# Mutating a minibinder against a DUF1492 domain-containing protein

The target is a DUF1492 domain-containing protein.

Target sequence: MQKNIERIESLEEMTAKEYLNQVRNLESKMKILKEEIDTLREMVVSTGAIQQGERVLSSGTQDKMAETICKINEKECEWNDLMREFALSRANVIINIQKLNNPEYEQILYKRYCQSKKWEEIALEMNISYRHVLRLHGYALKDIEPVLNVS

Starting binder: MTEEERKALILIDFAREFVKERPEMVEVGFNLMIKLGISEDDVKKVFSGDDGYDFEAFARRVVAAAQ

Structure prediction before any mutation:
């Protein structure tokens, strides 16, 4: 098997933008999963209060509560794994951004991908136009591309 | 600082800021650092939170211990 084919199958080829977006994508997945966990925990609290008030334990209700608690535990483990992946991905991105040695490019990439800020917010914070932010972003992506391809 | 030491410092700063913004998540921040290979004693020092603490020296010790 050709070495290049094995590398493509083993390591997805990514653009600089796709690599940087991993951080934002992981954060989004974590937020969704956290909302699911919070919803399930609220269901357990409500069911537990009803069960206490009745003073009679139903095996069907206990089985359903136990299933929900198990589901919470599974989702919390998944959330912790995503959190670890997010923290590591974010640290790698910050390290590569710092290699640019260009304060404007570093600020734009950090604000956009590590802080998940909208373009309008970045423009306000840097006191430049929205269009200028997009232009600097394009230049920053070009400059970071060789950094990301060097091991 | 080496790249590994800078990465460790970034992760330490992240864990501290994460717990600061979400104090109810302190157990998650603690477990994150444990999963990254930082000893329980060192994690306690990170979260004890002295402003004068030398986190750069700490990051170097963590990297050295992991090797």
């Amino acid at each position: 098997m050709q070495k290049n084919i094995e590398r493509i199958e083993s390591l997805e080829e990514m653009t600089a933008k796709e690599y940087l977006n991993q951080v934002r994508n992981l954060e989004s997945k974590m937020k969704i999963l956290k909302e699911e966990i919070d919803t399930l925990r609220e269901m357990v609290v409500s069911t537990g209060a009803i069960q206490q008030g009745e003073r009679v334990l139903s095996s069907g209700t206990q089985d359903k509560m136990a299933e929900t608690i198990c589901k919470i535990n599974e989702k919390e483990c998944e959330w912790n794994d995503l959190m670890r992946e997010f923290a590591l991905s974010r640290a790698n991105v910050i390290i590569n951004i710092q290699k640019l040695n260009n304060p404007e490019y570093e600020q734009i990439l950090y604000k956009r991908y590590c802080q998940s800020k909208k373009w309008e917010e970045i423009a306000l914070e840097m006191n430049i136009s929205y269009r200028h932010v997009l232009r600097l972003h394009g230049y920053a992506l070009k400059d970071i591309e060789p950094v990301l391809n060097v091991s | 600082m080496t790249e590994e030491e800078r990465k460790a410092l970034i992760l330490i700063d992240f864990a501290r800021e994460f717990v600061k913004e979400r104090p109810e998540m302190v157990e998650v921040g603690f477990n994150l650092m444990i999963k990254l290979g930082i000893s329980e004693d060192d994690v306690k020092k990170v979260f004890s939170g002295d402003d004068g603490y030398d986190f750069e020296a700490f990051a170097r010790r963590v990297v050295a211990a992991a090797q």

Every structure and binding outcome here is a computed prediction, and none has been measured.

## Candidate 1: M25V

Met25, in a binder loop, rests against the target's Trp79. Changing it to valine is predicted to be harmless, and the starting design remains the running best. Val25 makes no lasting contact, while binder Arg6 gains one with target Ile95. The methionine's contact seems dispensable here.

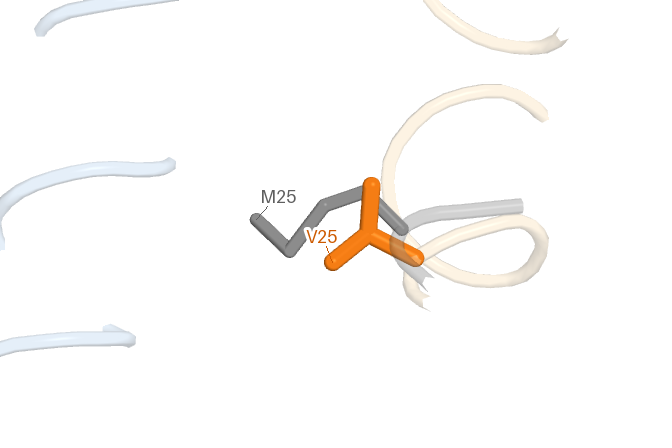
M25V, with the old binder overlaid on the new pose, the old side chain gray and the new one orange; target residues, blue in close-ups, are too distant to appear. Each close-up shows one of several predicted models, with close polar atoms joined by dashes; the text goes by what most predictions agree on, which may be fewer bonds.

## Candidate 2: I10W

Ile10, on the binder's first helix, nestles among target Ala91, Ile94 and Ile95. With tryptophan there, the design is far less likely to bind, by the model. No reliable pose emerges, probably because the large indole ring cannot fit this hydrophobic patch.

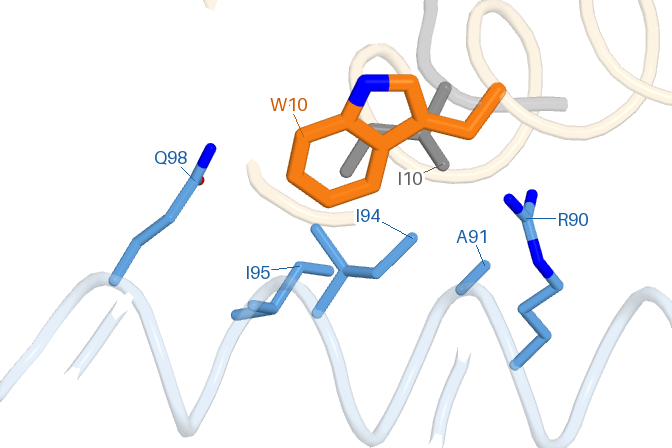
I10W with target Arg90, Ala91, Ile94, Ile95 and Gln98.

## Candidate 3: F14E

One turn along, binder Phe14 lies against target Met83, Phe86, Ala87 and Arg90. The predicted effect of glutamate is strongly negative. The binder can no longer be placed with confidence, plausibly because a charge replaces a ring in largely nonpolar surroundings.

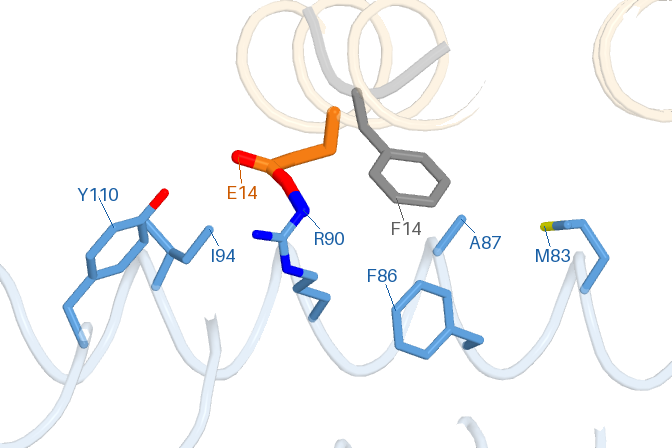
F14E with target Met83, Phe86, Ala87, Arg90, Ile94 and Tyr110.

## Candidate 4: L11M

Leu11, also on the binder's first helix, touches target Ala87, Leu88 and Ala91. Methionine is predicted to be neutral and is not kept. It reaches Ala87 and Leu88 but loses Ala91, suggesting some latitude in hydrophobic shape.

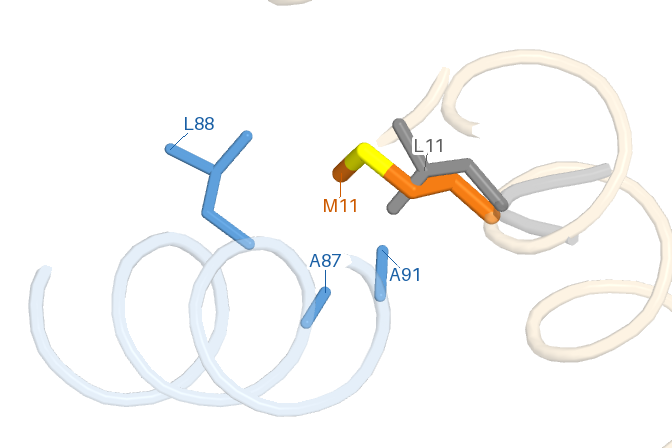
L11M beside target Ala87, Leu88 and Ala91.

## Candidate 5: K35S

On the binder's second helix, Lys35 forms a salt bridge with target Asp81 and leans on Arg84. Serine makes the design far more likely to bind, by the model, and K35S enters the running best.

The salt bridge is gone, and Ser35 only grazes Arg84. One possible explanation is that holding a long, positive lysine against a positive arginine costs more than the salt bridge repays.

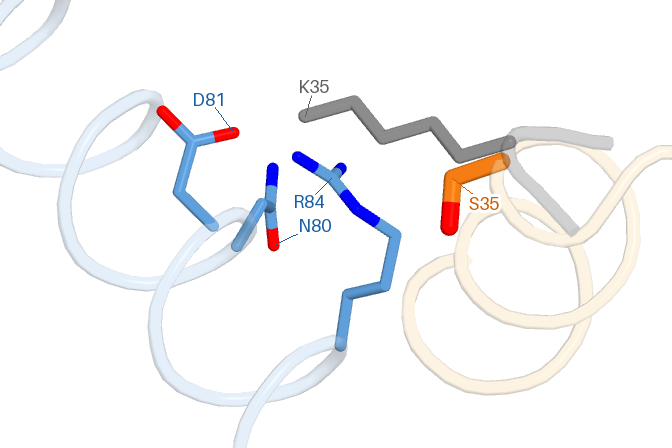
K35S with target Asn80, Asp81 and Arg84.

## Candidate 6: I10L

Leucine replaces binder Ile10 against target Ala91, Ile94 and Ile95. Predicted binding hardly moves, so isoleucine stays. Leu10 keeps the same partners, which fits a patch that accepts medium-sized aliphatic side chains but lacks room for tryptophan.

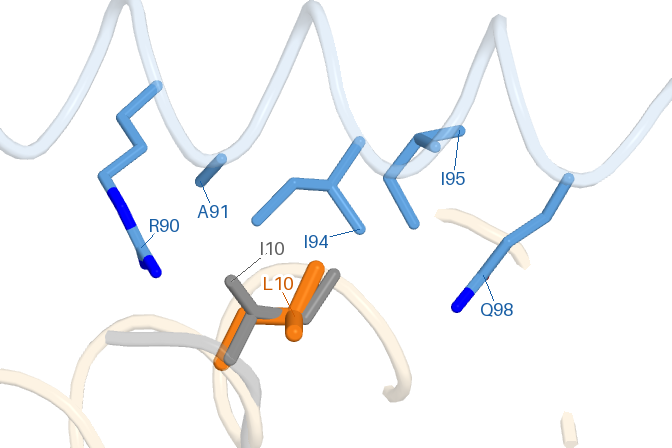
I10L among target Arg90, Ala91, Ile94, Ile95 and Gln98.

## Candidate 7: L36E

In the running best, Leu36 on the second helix contacts target Arg84 and Leu88. Glutamate is predicted to be harmful. Glu36 finds no stable partner, and the binder also loses the contacts of Val28 with target Trp79 and Leu32 with target Ala87. The leucine's nonpolar packing may help seat the whole helix.

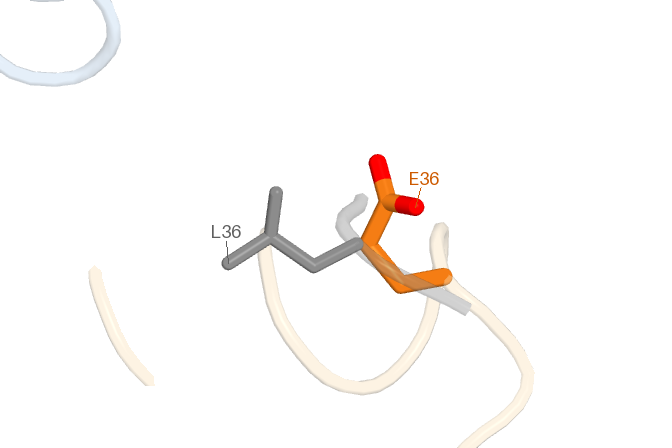
L36E, with the old binder overlaid on the new pose and no target residue near enough to draw.

## Candidate 8: L11I

Binder Leu11, which meets target Ala87, Leu88 and Ala91, becomes isoleucine. The mutation is predicted to be harmless but is not carried forward. Ile11 retains only Ala91, while binder Val28 picks up target Met83. As with methionine, hydrophobic character seems to matter more than exact contacts.

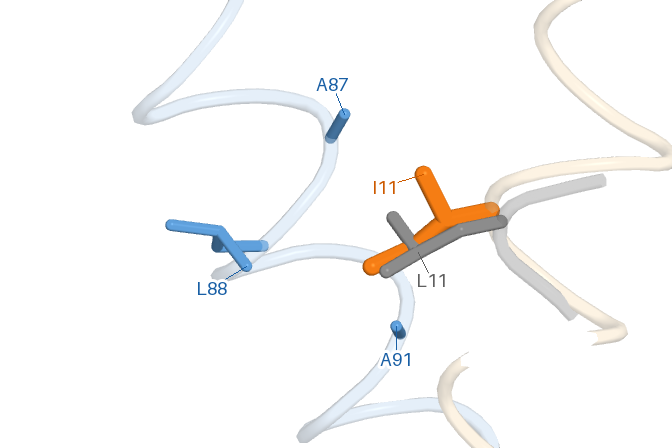
L11I beside target Ala87, Leu88 and Ala91.

## Candidate 9: F14S

Serine replaces the binder's Phe14 ring, which covers target Met83, Phe86, Ala87 and Arg90. This is predicted to be very harmful, and no convincing complex results. Because serine is uncharged, losing the ring's packing looks sufficient to cause the damage.

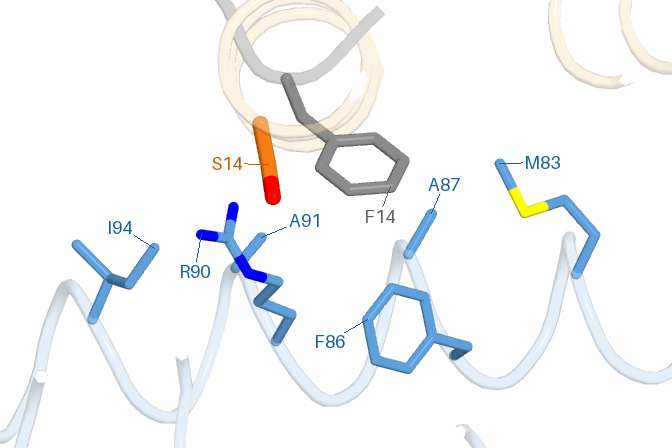
F14S with target Met83, Phe86, Ala87, Arg90, Ala91 and Ile94.

## Candidate 10: V28G

Val28, on the binder's second helix, sits against target Trp79. With glycine, the design is less likely to bind, by the model. Gly28 loses Trp79 and merely brushes target Met83. Removing the side chain altogether probably costs packing, and glycine's flexibility may also loosen the helix.

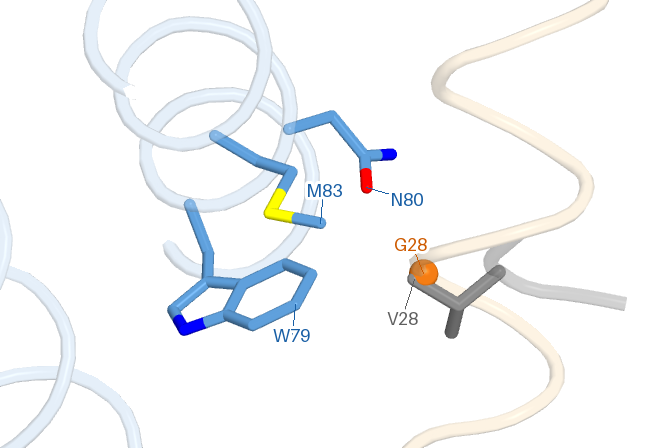
V28G with target Trp79, Asn80 and Met83.

## Candidate 11: F18D

Phe18, on the first helix of the running best, presses against target Met83. Aspartate has a large negative predicted effect and leaves the binding pose uncertain. A short, charged side chain is likely a poor partner for the nonpolar methionine.

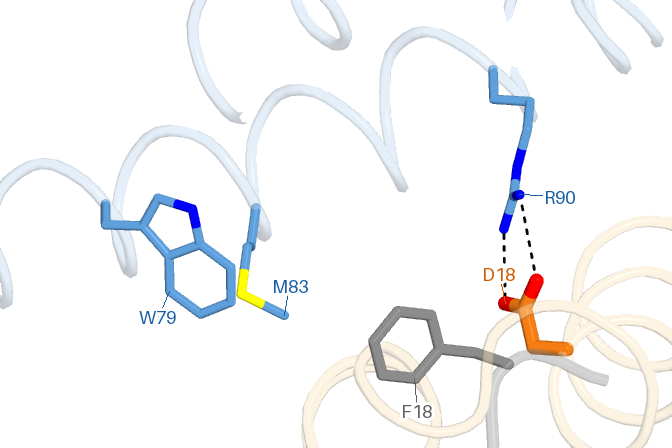
F18D with target Trp79, Met83 and Arg90.

## Candidate 12: V43A

Val43 lies on the binder's third helix and has no consistent contact with the target. Alanine is predicted to be helpful, so V43A joins K35S in the running best. Ala43 also stays off the target, so contacts do not explain the gain. Alanine's greater preference for helices might contribute.

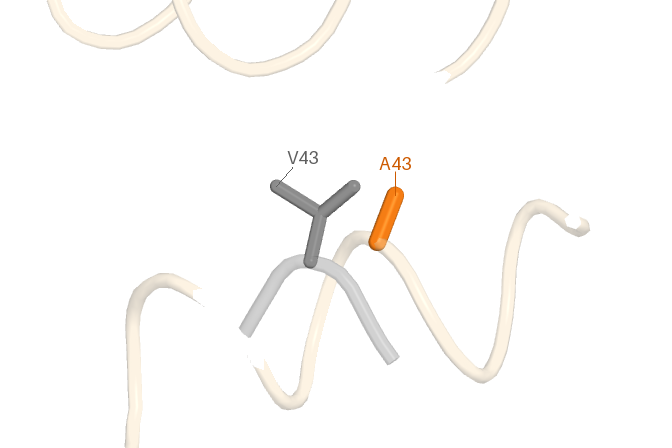
V43A, with no target residue close enough to show.

## Candidate 13: F14M

Methionine takes the place of binder Phe14 against target Met83, Phe86, Ala87 and Arg90. By the model, this candidate is far less likely to bind.

Met14 holds Ala87 and Arg90 but loses Met83 and Phe86, and the backbone hydrogen bond between binder Ser35 and target Arg84 disappears. Together with glutamate and serine, this suggests that hydrophobicity alone is insufficient and the site needs the broad, flat ring.

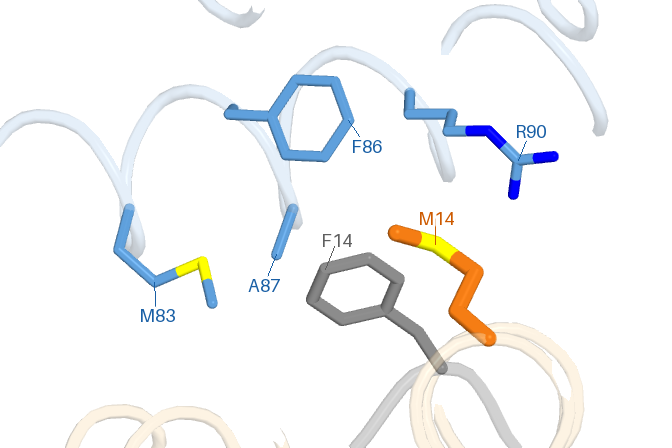
F14M against target Met83, Phe86, Ala87 and Arg90.

## Candidate 14: D41E

Asp41, on the binder's third helix, has no regular partner on the target. Glutamate leaves the prediction essentially unchanged and is not adopted. It makes no lasting contact either, and keeping the same charge away from the interface probably alters little.

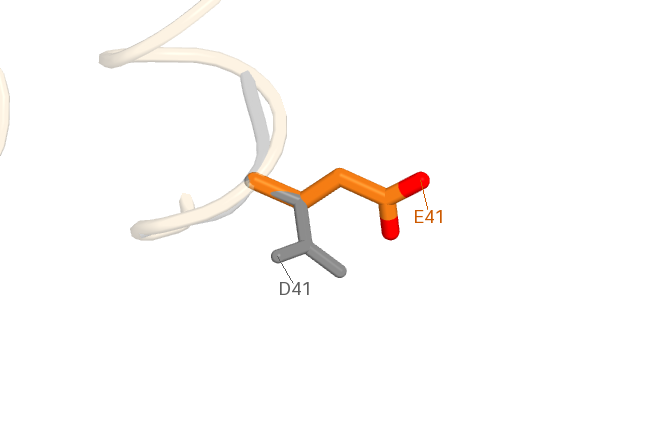
D41E, with no target residue within drawing range.

## Candidate 15: V28A

Binder Val28, next to target Trp79, is shortened to alanine. The predicted effect is positive, and V28A is added to the running best.

Ala28 still touches Trp79, and binder Met25 gains a contact with target Lys34. Unlike glycine, alanine offers a methyl group and favors a helix, while being smaller than valine may let the neighboring loop settle closer.

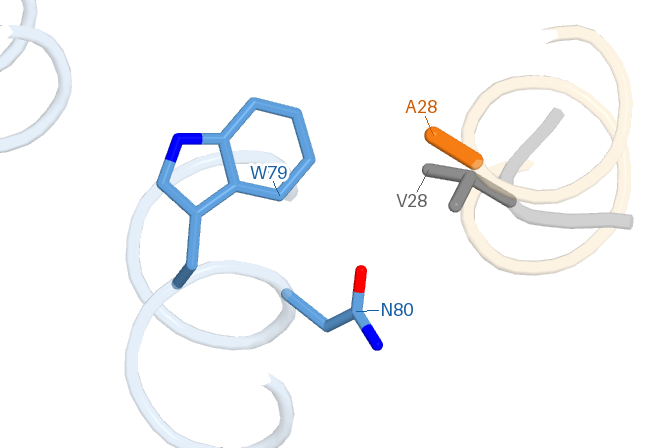
V28A beside target Trp79 and Asn80.

## Candidate 16: A64E

Ala64, on the binder's fourth helix, makes no sustained target contact. Glutamate is predicted to be harmless, and the running best stands. Glu64 also stays clear of the target, where its charge can presumably remain in water.

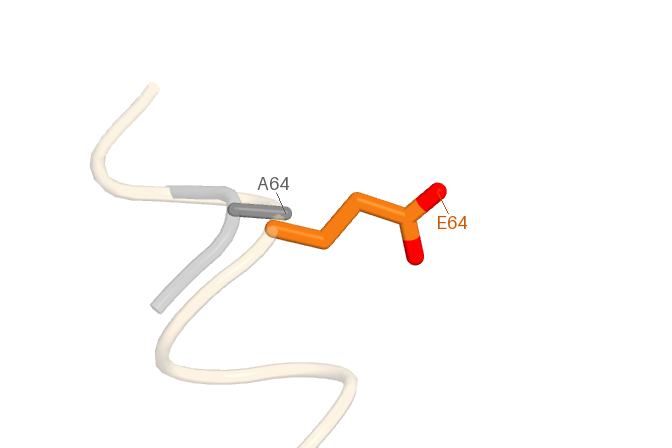
A64E, with no target residue near enough to appear.

## Candidate 17: N31S

Asn31, on the binder's second helix, lightly touches target Asn80. Serine is predicted to be harmful, so asparagine stays. Ser31 skims the same residue, and the contacts offer no explanation for the decline.

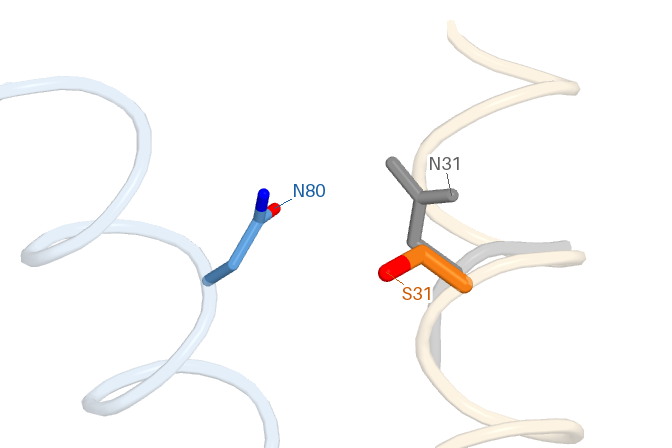
N31S beside target Asn80.

## The overall best: V28A, K35S and V43A

Candidate 15 ranks highest in the series and is far more likely to bind than the starting design, by the model. Its interface is predicted with confidence.

Final sequence: MTEEERKALILIDFAREFVKERPEMVEAGFNLMISLGISEDDAKKVFSGDDGYDFEAFARRVVAAAQ

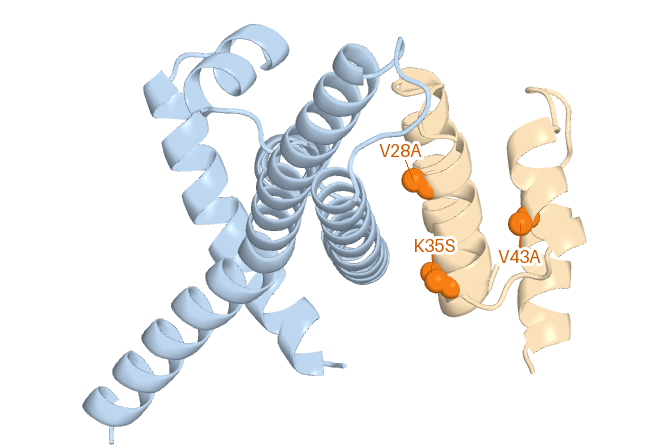
The final complex, with the target pale blue, the binder pale orange and the side chains that differ from the start as orange spheres.

## What this target wants from a binder

The predictions favor a hydrophobic face along the binder's first helix. Phe14 looks especially demanding, with its ring across target Met83, Phe86, Ala87 and Arg90. Binder Phe18 covers target Trp79 and Met83. Position 10 suits isoleucine or leucine against target Ala91, Ile94 and Ile95, while position 11 accepts leucine, methionine or isoleucine.

Polar contacts border this face, though no candidate tests them. Binder Glu3 forms a salt bridge with target Lys99, and binder Arg6 and Lys7 hydrogen-bond to target Gln98 and Asn92, respectively.

On the second helix, the predictions favor alanine at 28 against target Trp79 and serine at 35, which in the final design rests on target Arg84 and shares a backbone hydrogen bond with it. Binder Leu36 and the untested Leu32 supply nonpolar packing, and asparagine is preferred to serine at 31. Away from the interface, alanine is favored over valine at 43.

The predictions argue against acidic side chains at binder positions 14, 18 and 36, tryptophan at 10, glycine at 28, and giving up the ring at 14, even for hydrophobic methionine.